Scientist: The target is nicotinate-nucleotide adenylyltransferase from Anaplasma: MVVGIFGGSFDPPHEGHLHVASELAKLLRLDAVWWIVTVNPQKSKSAHSLADRISMVERIISGRMDMKVMCAGSPYSYEVVTNLQKRYTQTRFVWIAGSDTLSTMHKWYRWTELCKLLPMVLLERRGYVYNVLRMPFAVYMENERVSDLKFLLKRRRGWSIVRWKVCAASSTQIRRSAHQSA

The starting nanobody, numbered sequentially along its chain, is: QVQLVETGGGLVQPGGSLRLSCTASGFPISKYAMNWVRQAPGKGLEWLSGIIAYEDTTYYVDSVKGRFTISRDNAKNTLYLQMNSLQPDDTAVYFCARSFFFVRGSILGMDYWGQGTQVTVSS

The predicted pose of the binder on its target:
Amino acid sequence: MVVGIFGGSFDPPHEGHLHVASELAKLLRLDAVWWIVTVNPQKSKSAHSLADRISMVERIISGRMDMKVMCAGSPYSYEVVTNLQKRYTQTRFVWIAGSDTLSTMHKWYRWTELCKLLPMVLLERRGYVYNVLRMPFAVYMENERVSDLKFLLKRRRGWSIVRWKVCAASSTQIRRSAHQSA
Amino acid sequence: QVQLVETGGGLVQPGGSLRLSCTASGFPISKYAMNWVRQAPGKGLEWLSGIIAYEDTTYYVDSVKGRFTISRDNAKNTLYLQMNSLQPDDTAVYFCARSFFFVRGSILGMDYWGQGTQVTVSS
Repeated sequence: MVVGIFGGSFDPPHEGHLHVASELAKLLRLDAVWWIVTVNPQKSKSAHSLADRISMVERIISGRMDMKVMCAGSPYSYEVVTNLQKRYTQTRFVWIAGSDTLSTMHKWYRWTELCKLLPMVLLERRGYVYNVLRMPFAVYMENERVSDLKFLLKRRRGWSIVRWKVCAASSTQIRRSAHQSA
Repeated sequence: QVQLVETGGGLVQPGGSLRLSCTASGFPISKYAMNWVRQAPGKGLEWLSGIIAYEDTTYYVDSVKGRFTISRDNAKNTLYLQMNSLQPDDTAVYFCARSFFFVRGSILGMDYWGQGTQVTVSS
């Protein structure tokens, strides 16, 4: 069983989030996607309550039998992953996100260790992967970057970035196709 | 050391009321989703009610909605289940459980359980 972990504030969630989860579920042949709504101990930083954000995700994923929403007892992705792996030893987890996450990943608790715990796959929806590859995480963790997704999943660590349009249509073009499909 | 201890079970007549308590130690009850789950004789575990982390939002299975009320007192580190209009088919062992991963309507992600307290509704 292979499960995608899609963590975020989802404040609010939107169709772009569903697009990332849906496309990566197909590309990686995930059996399920678990949407993990981030707890925020400092409520003044959130536009919506935890309960409201969970309800909004429930509505967005309505009808998707392969998706469920939950919240975790930790705001830290590292702790979420370590608890999942400890509890579900027969499940293979893959961290999934939009590539915009690269702008902040270097600020996450124990961020250099996270992609050594499980494979991470990021979807670039806007077509310009060079811009996100300059972010601190991508530069610092270059040696953990893998382009072959089958090898990434077999290896069970490292990270990959995929362009949405390359997966769906033409492999020869760098263009504004992500803007048209978002 | 995480521990959950249920109290307040017992024998009650149909239509009666009972209040269960679950005293937690080793963690602050306000920072975790907390749940009540029951197991009737010869049956599987049934999720009844939950209260999410950091907030007072509550959820119920349809069969107990309107009859049961979950609450917590963060100062006493105690979770409660007020049960009204009890019927013989509410007879079960009642468990308090902490969720590290809270999924509405599911026992998925519950990491610590109490020993349970027996509730018997005799006609």

Colleague: All structures and binding outcomes here are computed, not measured.

Scientist: Is E55Y/F102V/G109W likely to make the binder stickier?

Colleague: No, likely far less sticky. In the parent sequence, CDR2's E55 hydrogen-bonds to the backbone of target L50 and A51, while CDR3's F102 pairs backbones with target C71 and G109 grazes target R87 and Y88. The variant cannot be placed reliably, so crowding by the new rings is only a guess.

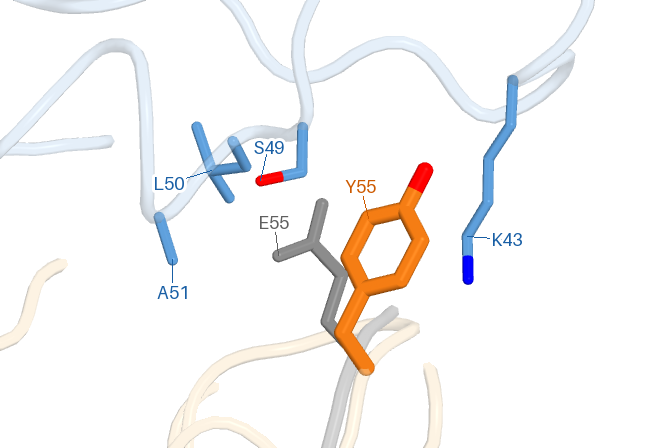
E55Y overlaid on the parent's pose near target K43, L50 and A51, with the old side chain gray, the new orange and target residues blue. Dashes in these pictures mark polar contacts in a single prediction; some don't hold up in repeat predictions, and the text doesn't count them.

Scientist: What's the effect of Y54L/S106G/M110L on binding?

Colleague: Negative, by prediction. Binder L54 keeps tyrosine's contact with target V39 but loses P41 and the hydrogen bond to K43. In CDR3, position 106 has no steady contact either way, and 110 stops brushing target R87.

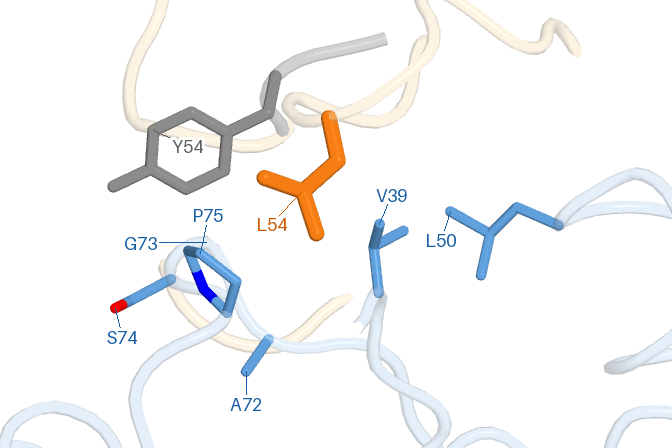
Y54L near target V39, L50 and G73, with the old binder overlaid on the new pose.

Scientist: Does T57V/L108D/G109P disrupt association with the target?

Colleague: No, predicted association is greatly promoted, and this becomes the parent sequence. Binder position 108 trades packing against target Y88 for a hydrogen bond from its backbone to target R87. V57, in CDR2, still rests on target A51, and P109 only grazes the target. Proline may stiffen CDR3 usefully, but no mutation is isolated.

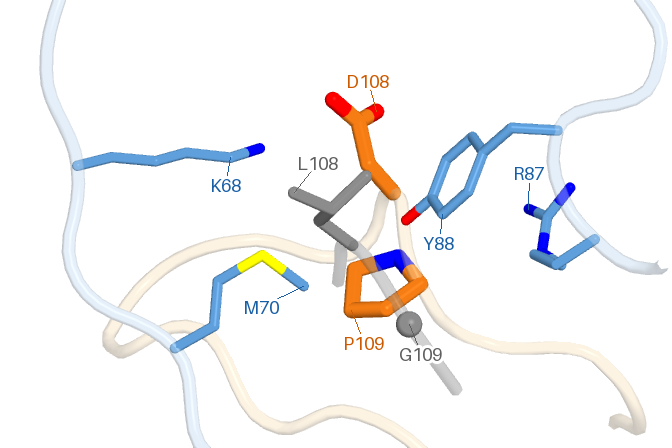
L108D/G109P beside target K68, M70, R87 and Y88.

Scientist: Is binding diminished in the Y54G/D108R/M110F variant?

Colleague: Yes, it is predicted to be diminished. Glycine gives up the tyrosine's packing against target V39, P41 and G73, and its hydrogen bond to G73's backbone. Binder positions 108 and 110 keep their backbone bonds to target R87, so the missing side chain at 54 is a plausible cause.

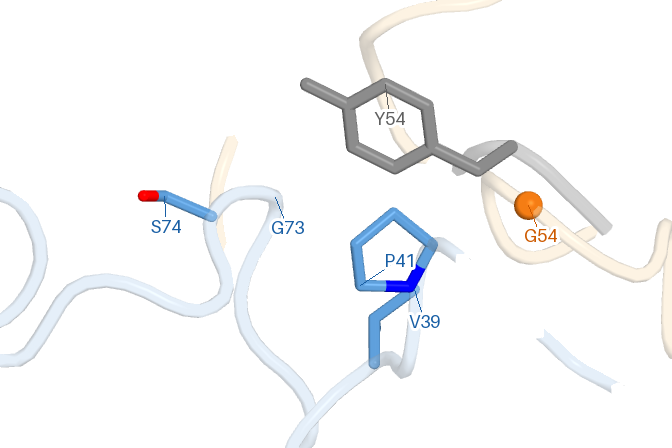
Y54G beside target V39, P41, G73 and S74.

Scientist: Is I52V/Y59M/F101Y likely to make it stickier?

Colleague: No, likely much less sticky. The pose shifts, with binder 52 leaving target L50 and C71 for V39, and M59 settling on target A51 and I54. In CDR3, Y101 hydrogen-bonds to target Y88 but loses V80 and N83. Its hydroxyl may suit this largely nonpolar patch poorly.

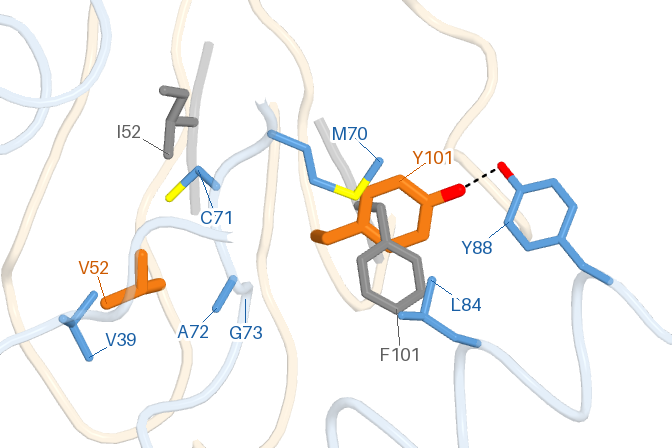
I52V/F101Y with target V39, M70, A72, L84 and Y88.

Scientist: In brief, what does A53I/F100Q/F101V do to binding?

Colleague: The computed effect is strongly negative. The parent's F100 lies against target A72, G73, S74 and N83, and its F101 against a patch including M70, V80 and L84. Both rings go, while binder 53, which skims target V39, gains bulk. No dependable pose emerges to separate these effects.

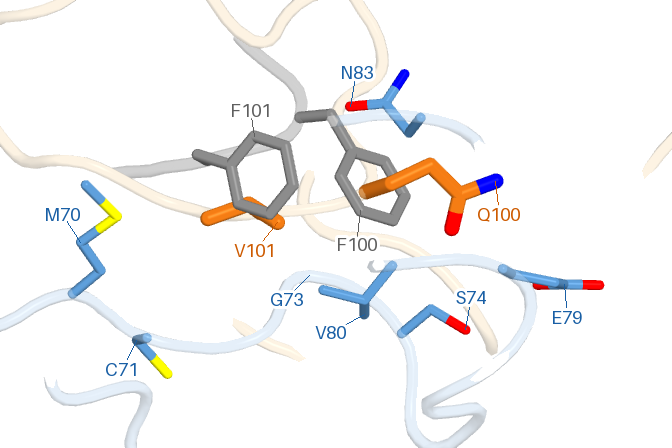
F100Q/F101V with target M70, G73, V80 and N83.

Scientist: Does Y54I/F101T/M110Q disrupt association?

Colleague: No, modelled association is about the same, and the parent sequence stays. Binder I54 retains target V39 and P41, T101 retains target M70, A72 and L84, and Q110 loses the bond to target R87. Binder F100 picks up target V80, perhaps compensating for its smaller neighbour. A ring at 101 seems dispensable in this combination.

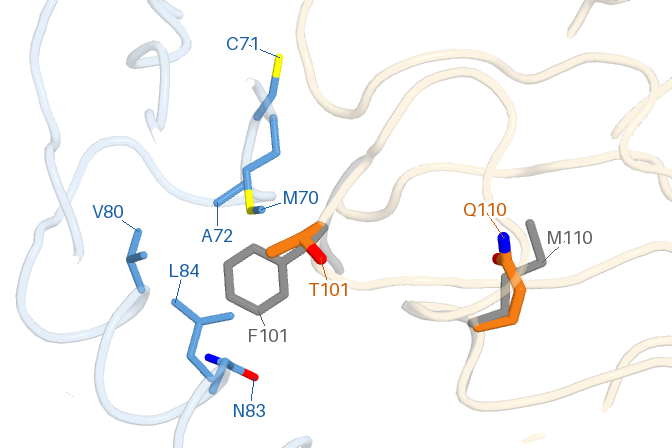
F101T/M110Q with target M70, A72, V80 and L84.

Scientist: Is binding diminished with V103Y/R104K/D108S?

Colleague: Yes, predicted binding drops. Binder Y103 keeps valine's partners, target K68 and M70, and S108 adds a hydrogen bond to target Y88. However, CDR3's salt bridge from R104 to target E58 disappears. Lysine keeps the charge but may lack arginine's reach and hydrogen-bonding geometry.

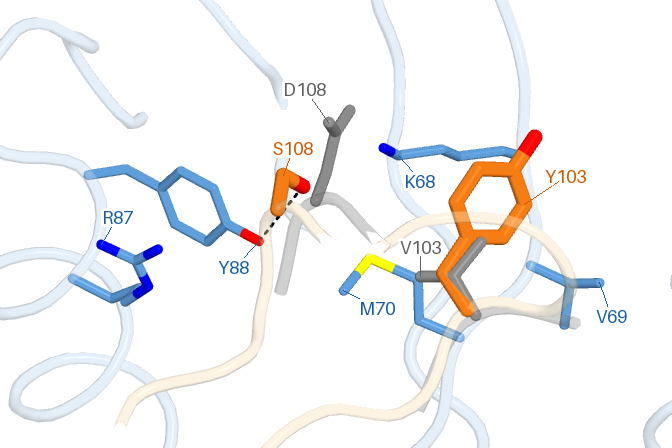
V103Y/D108S beside target K68, M70, R87 and Y88.

Scientist: Would E55G/P109D/M110L make the binder stickier?

Colleague: No, it is expected to be far less sticky. Binder G55 loses target L50, and L110 loses the backbone bond to target R87, although D109 gains a hydrogen bond to target Y88. Adding glycine and removing proline could loosen both loops.

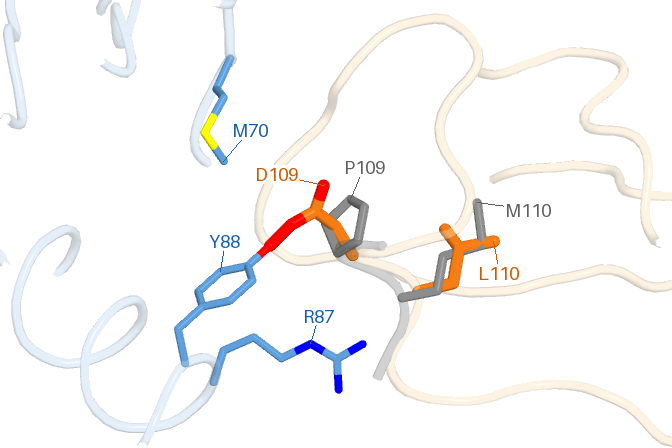
P109D/M110L beside target M70, R87 and Y88.

Scientist: What's the effect of A33S/Y54L/E55S?

Colleague: Positive, as predicted binding improves, and this becomes the parent sequence. Binder L54 lies against target G73, and its backbone now hydrogen-bonds to target N40. S55 only brushes target V39 and L50, and S33, in CDR1, makes no steady contact. Y54L also appears in an earlier losing round, so its value probably depends on the accompanying mutations.

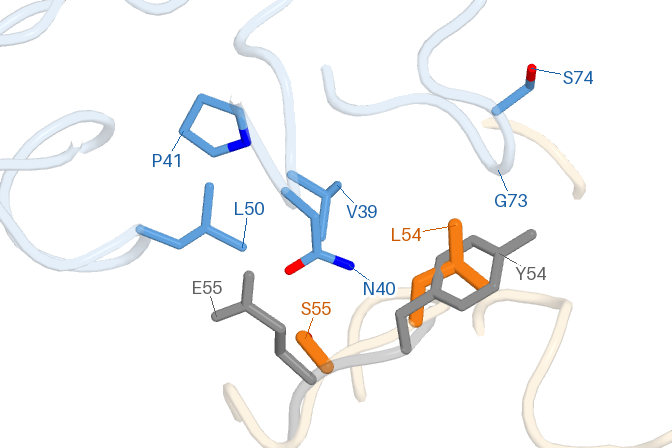
Y54L/E55S beside target V39, N40, L50 and G73.

Scientist: Does F100V/V103Q/P109E disrupt association?

Colleague: Yes, severely, according to the prediction. Binder V100 keeps the backbone pairing with target G73 but stops packing against A72, G73 and S74. Q103 leaves target M70 and hydrogen-bonds to target K68, with which binder E109 forms a salt bridge. These polar gains apparently cannot offset the losses.

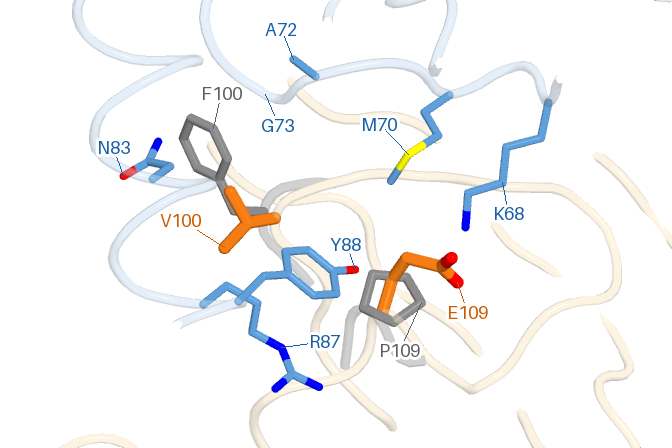
F100V/P109E with target K68, M70, G73 and N83.

Scientist: Is binding diminished in the V57M/F101V/P109F variant?

Colleague: Yes, computed binding is diminished. Binder M57 loses target L50, and V101 loses target N83 and L84. F109 spreads over target W34, K68, M70 and Y88, but target R87 loses its bond to binder D108 and sits near binder R98, where like charges may repel.

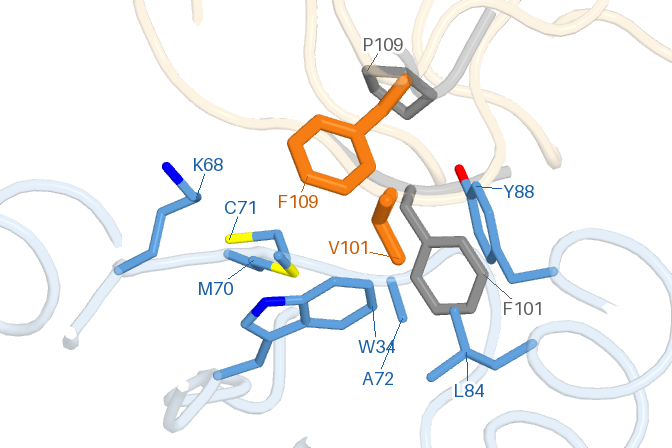
F101V/P109F with target W34, K68, M70, L84 and Y88.

Scientist: Is Y59F/F100Y/F102I likely to be stickier?

Colleague: No, likely much less sticky. Binder F59 extends from target I54 to L50, A51 and C71, and I102 keeps the backbone pairing with target C71. Y100, though, loses the pairing with target G73, suggesting that the added hydroxyl displaces this stretch of CDR3.

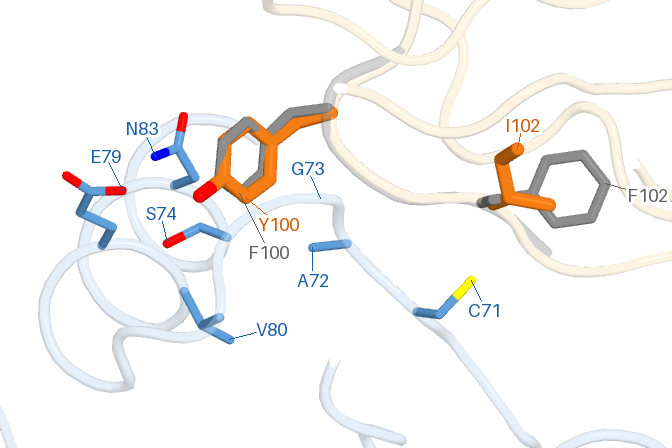
F100Y/F102I beside target C71, A72, G73 and N83.

Scientist: What's the effect of I52P/S55Y/F101Y on binding?

Colleague: Strongly negative in the prediction, and the contacts don't explain it. Binder P52 retains target L50 and C71, Y55 rests against target V39 and L50, and Y101 adds hydrogen bonds to the backbone of target V80 and L84. Strain from proline or the cost of burying a hydroxyl might contribute.

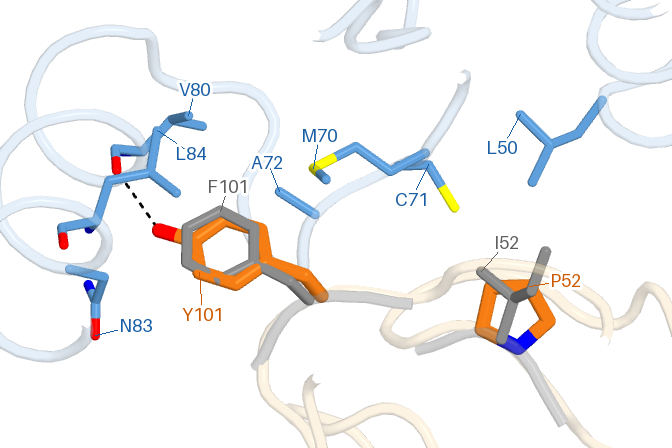
I52P/F101Y with target L50, C71, V80 and L84.

Scientist: Does K31T/F100Q/D108W disrupt association?

Colleague: Yes, modelled association is badly disrupted. CDR1's position 31 still only grazes target G73. Binder Q100 keeps its backbone bond to G73 but none of the ring's packing, while W108 exchanges the bond to target R87 for contact with W34, K68 and Y88. Either loss could matter.

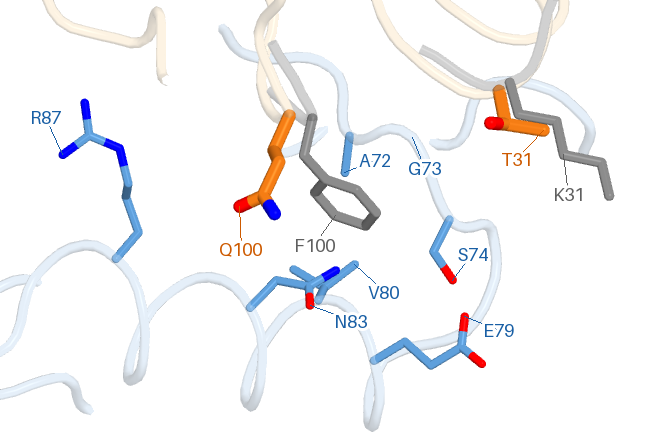
K31T/F100Q with target A72, G73, S74 and N83.

Scientist: Which design comes out best overall?

Colleague: The one carrying T57V/L108D/G109P and A33S/Y54L/E55S. Its interface is confidently modelled, and it is predicted to bind far better than the starting nanobody: QVQLVETGGGLVQPGGSLRLSCTASGFPISKYSMNWVRQAPGKGLEWLSGIIALSDVTYYVDSVKGRFTISRDNAKNTLYLQMNSLQPDDTAVYFCARSFFFVRGSIDPMDYWGQGTQVTVSS

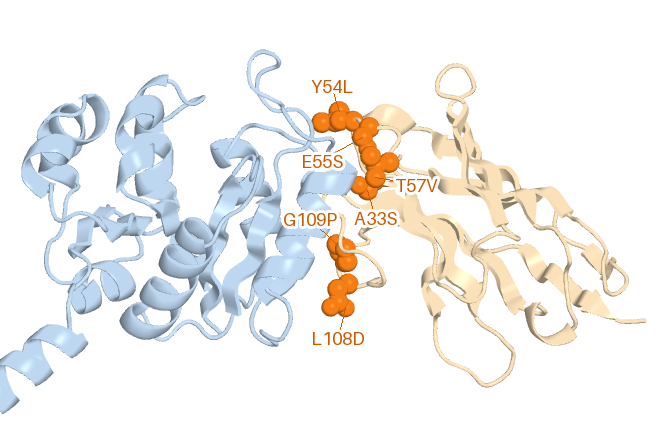
The final complex, with the target pale blue, the binder pale orange and side chains that differ from the start as orange spheres.

Scientist: So what does this target want from a binder?

Colleague: The predictions favor a CDR3 that pairs backbones with the target, F100 with target G73 and F102 with target C71. Mutations always come in groups here, so side-chain preferences are inferences. The clearest is phenylalanine at 100, since every variant replacing it fares far worse. Binder 101 covers target M70, A72 and L84 with phenylalanine or, in one combination, threonine. Further along the binder, the favored arrangement has V103 against target K68 and M70, R104 reaching target E58, and D108 bonding through its backbone to target R87, followed by proline.

In CDR2, the predictions favor nonpolar contact, with I52 and V57 around target L50, L54 on target G73 and Y59 on target I54, alongside a small serine at 55. They weigh against glycine at binder 54 or 55, tyrosine at 55 or 101, and large rings at 108 or 109. New contacts elsewhere are not expected to make up for disturbing this core.